User: What chemical problem does this site on a bacterial cold shock domain-containing protein pose for a nanobody?

Advisor: It mixes aromatic and aliphatic side chains with charged ones, and includes a proline-rich tail. A binder has to cover greasy surfaces while leaving nearby polar groups with partners or access to water. All structures and binding effects here are computed estimates, untested by experiment.

User: Here are the sequences, numbered sequentially along each chain rather than by an antibody scheme.

Target: MSAKARIRSWSNEQGFGYIEHPEHGDLLFDFEACDFNPEVGDEVVVEEIGKRYDGSLKAKRVSCPAKPRRGDKPPPPKIPF

Starting nanobody: QVQLQESGGGLVQAGGSLRLSCAASGRGFILLAMGWFRKAPGKEREFVAAIDYIGDRIYYADSVKGRFAFSRDNAKNTVYLQMNSLKPEDTAVYYCVALVISEKDLYTLKTQNYWGQGTQVTVSS

Each variant is compared with the parent sequence, the best design so far. What does A98V do? The binder's A98, in CDR3, only grazes target F81.

Advisor: It is a large predicted loss, and the variant cannot be placed reliably on the target. A branched side chain may not fit here, though that faint contact explains little.

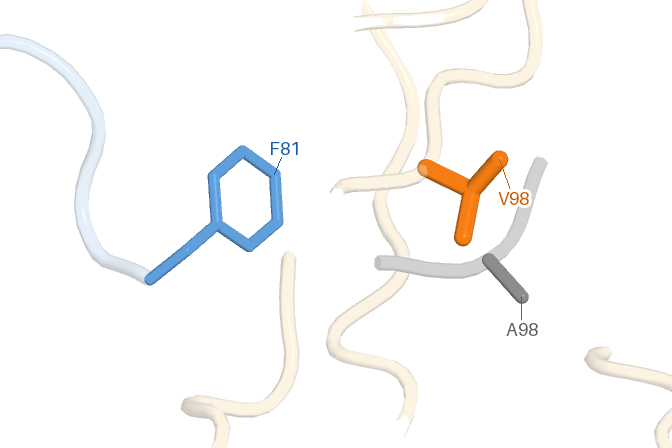
A98V beside target F81, with the old side chain gray, the new one orange and target residues blue. Throughout, dashed lines are the polar contacts of just the one model drawn; the description keeps to bonds found in a majority of the models.

User: What about R57T/L106I? In CDR2, R57 forms salt bridges with target D30 and E32 and touches P77. In CDR3, L106 lies against target Y18 and D26, and its backbone hydrogen-bonds to S9.

Advisor: This is a poorer predicted binder. T57 has no lasting partner, I106 retains only Y18, and some contacts with target F16, I79 and P80 disappear elsewhere. Either swap could be responsible.

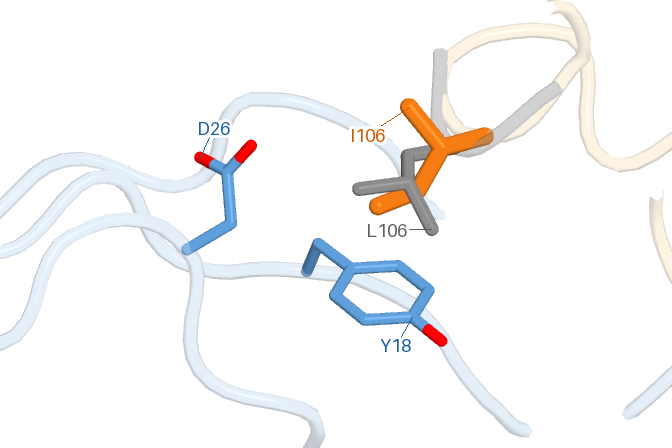
L106I with target Y18 and D26.

User: And D52S/G55I, both in CDR2? D52 sits near the like-charged target D30, while G55 brushes target D30 and K58.

Advisor: Predicted binding is about the same. S52 skims target P80, and I55 meets D30, F31 and P77. The binder loses contacts with target L28 and F16 and a salt bridge to D30, perhaps offsetting the additions.

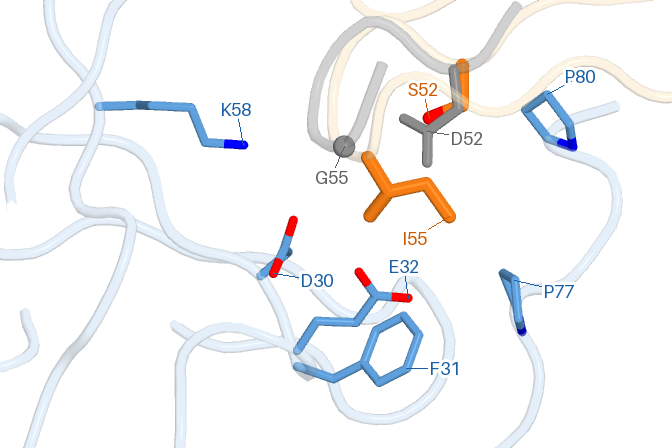
G55I and D52S with target D30, F31, E32, K58, P77 and P80.

User: L109 in CDR3 nestles among target S9, W10, S11, F16, G17 and Y18, with a backbone hydrogen bond to Q14. What happens with L109G?

Advisor: The predicted loss is large, with no dependable binding geometry. Glycine probably leaves this aromatic patch uncovered and loosens the loop.

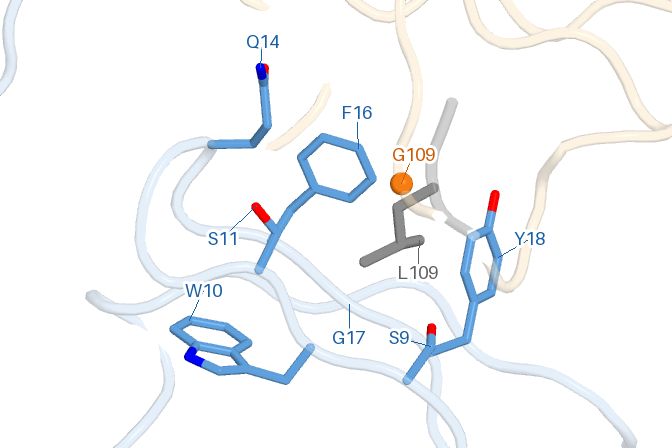
L109G with target S9, W10, S11, Q14, F16, G17 and Y18.

User: How does L106Y fare, replacing the leucine that contacts target S9, Y18 and D26?

Advisor: It is a much poorer predicted binder, and its placement is uncertain. The ring may be too bulky. Since the variant containing I106 also falls behind, this spot may suit leucine's particular shape.

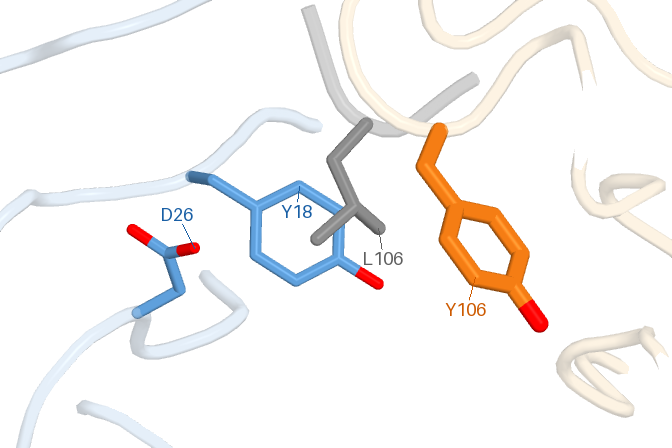
L106Y laid onto the earlier design's pose, with target Y18 and D26.

User: L99 in CDR3 rests against target F81. What does L99K do?

Advisor: It gives a predicted gain and enters the parent sequence. K99 still touches F81, so the contacts alone do not explain why. Plausibly its carbon chain preserves the packing while its charged tip finds polar surroundings.

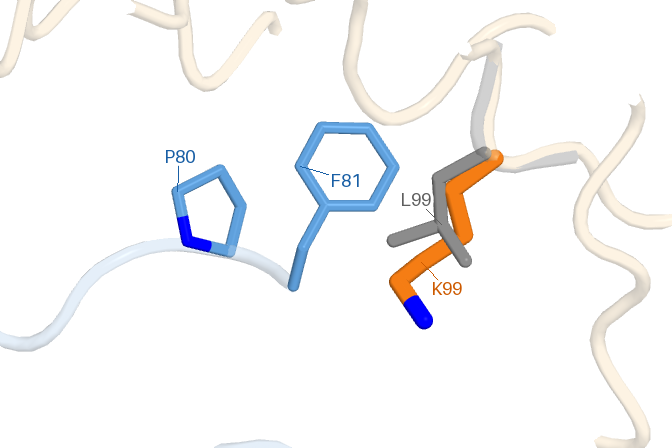
L99K with target P80 and F81.

User: What about D52S alone? In this parent, D52 touches target P80 and remains close to D30.

Advisor: There is no clear predicted change. S52 hardly reaches P80, and the binder loses R57's salt bridge to target D30 and Y107's hydrogen bond to target R8. Any relief from charge repulsion seems small or cancelled out.

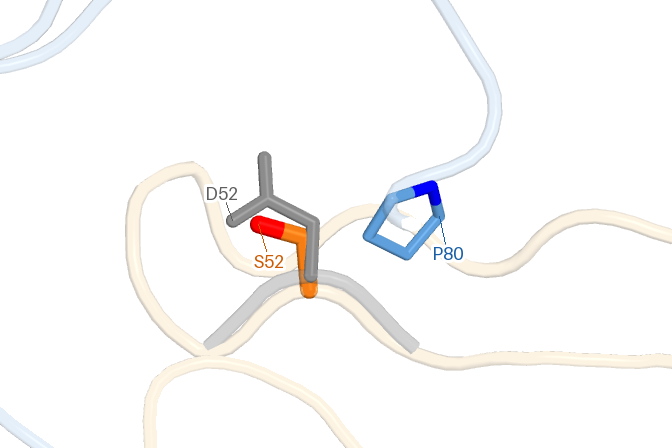
D52S with target P80.

User: I54 in CDR2 contacts target F16, L28 and D30, and its backbone hydrogen-bonds to K58. How about I54T?

Advisor: The prediction stays about level. T54 keeps D30 and the backbone bond but gives up F16 and L28. Other contacts shift both ways, and new backbone bonds from CDR1 to target R52 and Y53 may compensate.

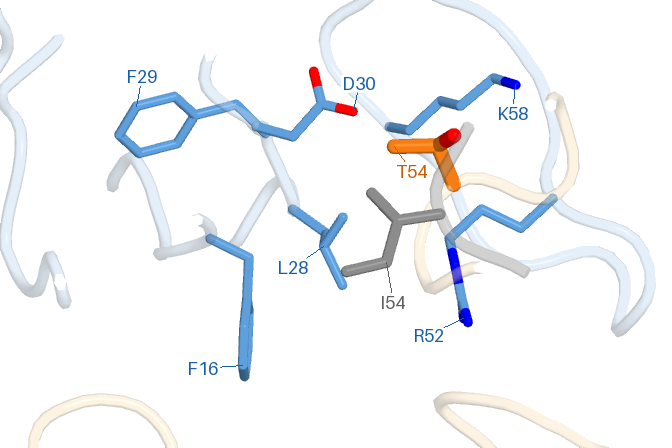
I54T with target F16, L28, F29, D30, R52 and K58.

User: And L31I in CDR1? L31 leans on target Y53 and makes backbone hydrogen bonds to target R52 and Y53.

Advisor: It makes little predicted difference. I31 preserves all of this, probably because the bonds use the main chain and either isomer can meet the ring.

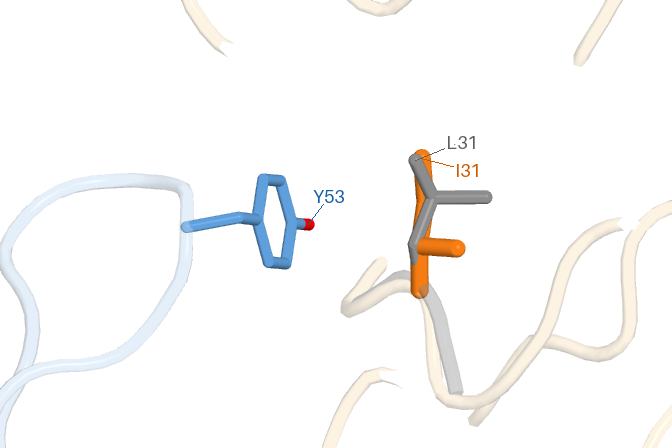
L31I with target Y53.

User: A50 in CDR2 sits against target P80 and F81. What comes of A50S?

Advisor: Predicted binding is essentially unchanged. S50 holds the same contacts, although Y107's bond to target R8 drops out. Serine appears small enough to fit, with no evident benefit from its hydroxyl.

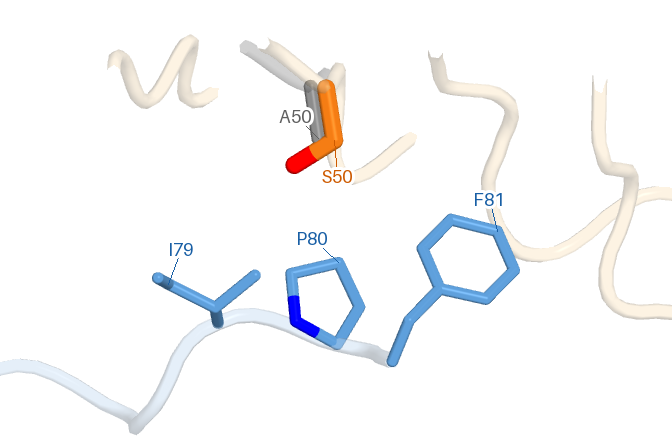
A50S with target I79, P80 and F81.

User: What does R57T do by itself? Here R57 pairs with target D30 and E32 and lies along E32.

Advisor: It is neither a predicted gain nor a loss. T57 makes no persistent contact, binder Y107 switches from target R8 to D26, and T111 leaves target F16. The salt bridges seem dispensable, perhaps because water competes for them. That casts suspicion on L106I in the earlier pair, though the parent differs.

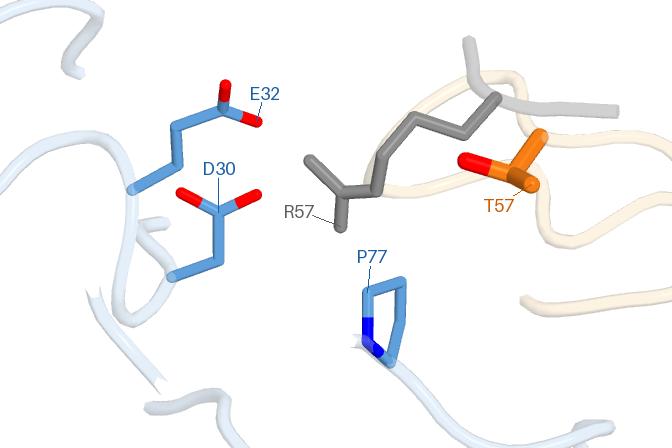
R57T with target D30, E32 and P77.

User: How about G35R/T111N? G35 in CDR1 lightly touches target F81, and T111 in CDR3 hydrogen-bonds to target Q14 and contacts F16.

Advisor: Together they produce a large predicted loss. R35 bonds to the backbone of target P80, while N111 keeps Q14 but loses F16. Contacts along the target's tail rearrange, with binder A33 losing P80 and F81. Arginine may crowd the tail, but the swaps' effects cannot be separated.

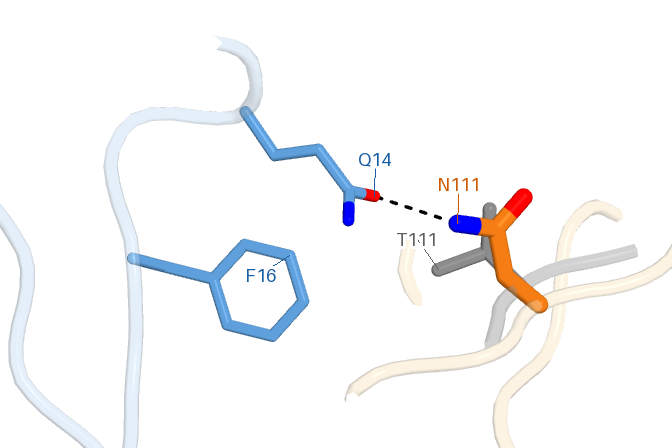
T111N with target Q14 and F16.

User: And Y53H/I101L? The binder's Y53, in CDR2, touches the target's own Y53, and I101 in CDR3 touches target F16.

Advisor: This variant is a better predicted binder, so both swaps carry forward. H53 stays against target Y53, while L101 reaches Y18 as well as F16. Leucine may cover that aromatic surface more fully, though histidine could also contribute.

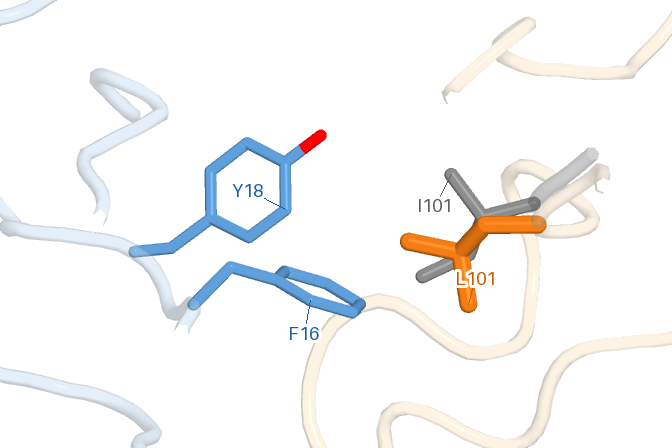
I101L with target F16 and Y18.

User: In this parent, R57 bridges to target D30 and E32 and touches P77. What does R57S do?

Advisor: Predicted binding holds about steady, although S57 finds no regular partner. As with threonine, the arginine's contacts appear to add little net benefit.

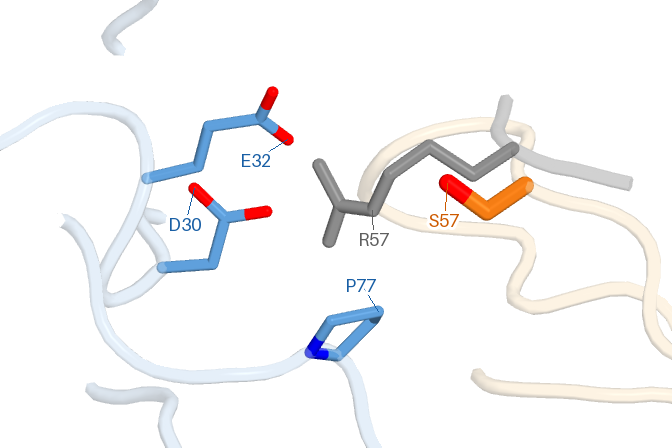
R57S with target D30, E32 and P77.

User: What about D56Y/Y59W in CDR2? D56 has a glancing contact with target K58, and Y59 runs along target P77, K78, I79 and P80.

Advisor: The pair is a far poorer predicted binder, with no trustworthy arrangement on the target. Tryptophan might disrupt the fit along the tail, or tyrosine might be poorly accommodated at 56. Neither is examined alone.

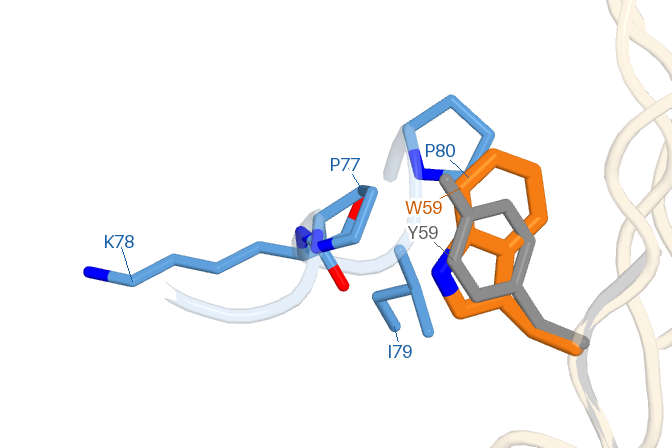
Y59W laid onto the earlier design's pose, with target P77, K78, I79 and P80.

User: G55 makes only faint contact with target D30 and K58. How does G55N fare?

Advisor: The result is a predicted gain, and N55 joins the parent sequence. It hydrogen-bonds to target D30 and E32 and lies against E32, while R57 gives up its salt bridge to D30. An amide can donate hydrogen bonds to these carboxylates, which may be why it helps where the variant containing I55 does not.

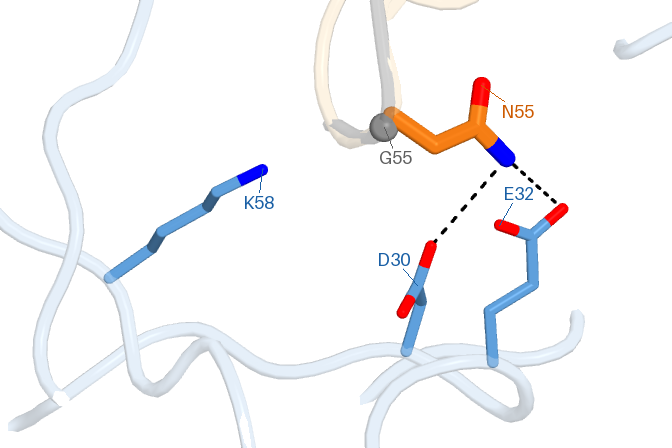
G55N with target D30, E32 and K58.

User: And L109Q/T111S? L109 occupies the patch around target W10, F16 and Y18, and T111 contacts F16. Both hydrogen-bond to target Q14.

Advisor: A large predicted loss follows. Both bonds to Q14 survive, and Q109 adds one to target S9, but it loses G17 and Y18, while S111 loses F16. Binder L106 also loses its bond to S9, and Y107 shifts from target R8 toward Y18 and D26. Reduced nonpolar coverage is a likely cause, consistent with L109G, though either swap may contribute.

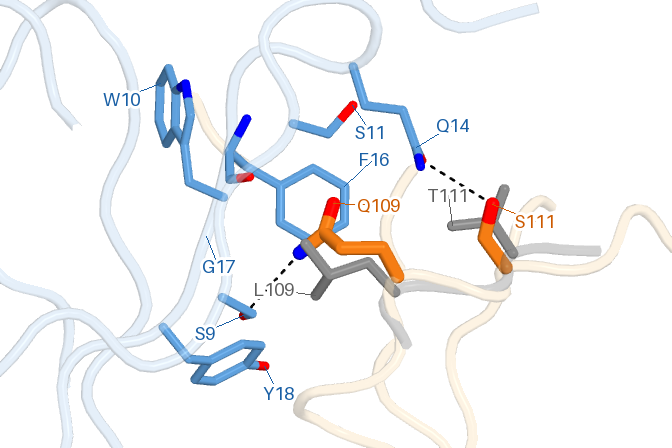
L109Q and T111S with target S9, W10, S11, Q14, F16, G17 and Y18.

User: What does R57T do with N55 present? R57 now touches target E32 and P77, with a salt bridge to E32.

Advisor: The prediction scarcely moves, and the parent keeps R57. T57 has no sustained target contact, again suggesting that this salt bridge is optional.

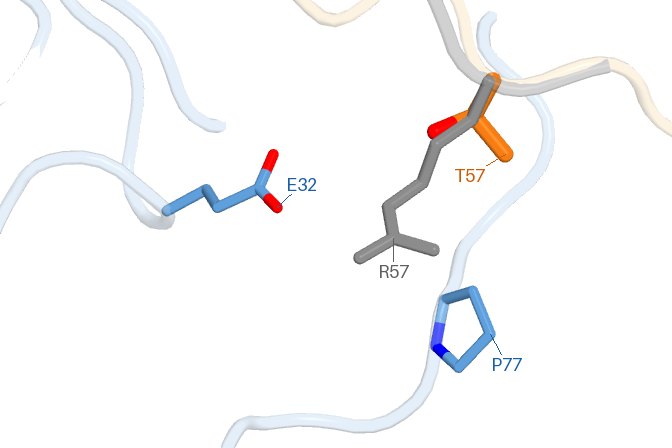
R57T with target E32 and P77.

User: Which design is best overall?

Advisor: The one carrying Y53H/G55N/L99K/I101L. It is a far better predicted binder than the start, with a confidently modelled interface in which K99 also hydrogen-bonds to the backbone of target P80.

Final nanobody: QVQLQESGGGLVQAGGSLRLSCAASGRGFILLAMGWFRKAPGKEREFVAAIDHINDRIYYADSVKGRFAFSRDNAKNTVYLQMNSLKPEDTAVYYCVAKVLSEKDLYTLKTQNYWGQGTQVTVSS

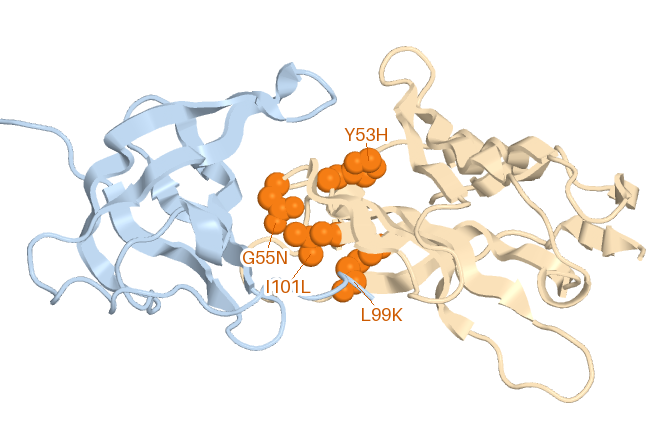
The whole final complex, with the target pale blue, the binder pale orange and side chains that differ from the start as orange spheres.

User: So what does this target want from a binder?

Advisor: The predictions favor nonpolar coverage of target W10, F16 and Y18. Binder L109 is central, supported by L106 and L101, while T111 touches target F16 and bonds to Q14. Variants that strip away or polarize the side chain at 109, or reshape the one at 106, all show predicted losses.

Along the target's tail, from P77 to F81, they favor Y59, small residues at binder positions 35, 50 and 98, and lysine at 99. Added bulk at 35, 59 or 98 looks risky, although only A98V is examined alone.

At target D30 and E32, they favor a neutral hydrogen-bond donor, asparagine, at binder position 55. Binder H53 and L31 cover target Y53, and positions 31, 52, 54 and 57 tolerate the swaps tried. The main thing to avoid is gaining a polar contact at the cost of close packing on the aromatic patch or the tail.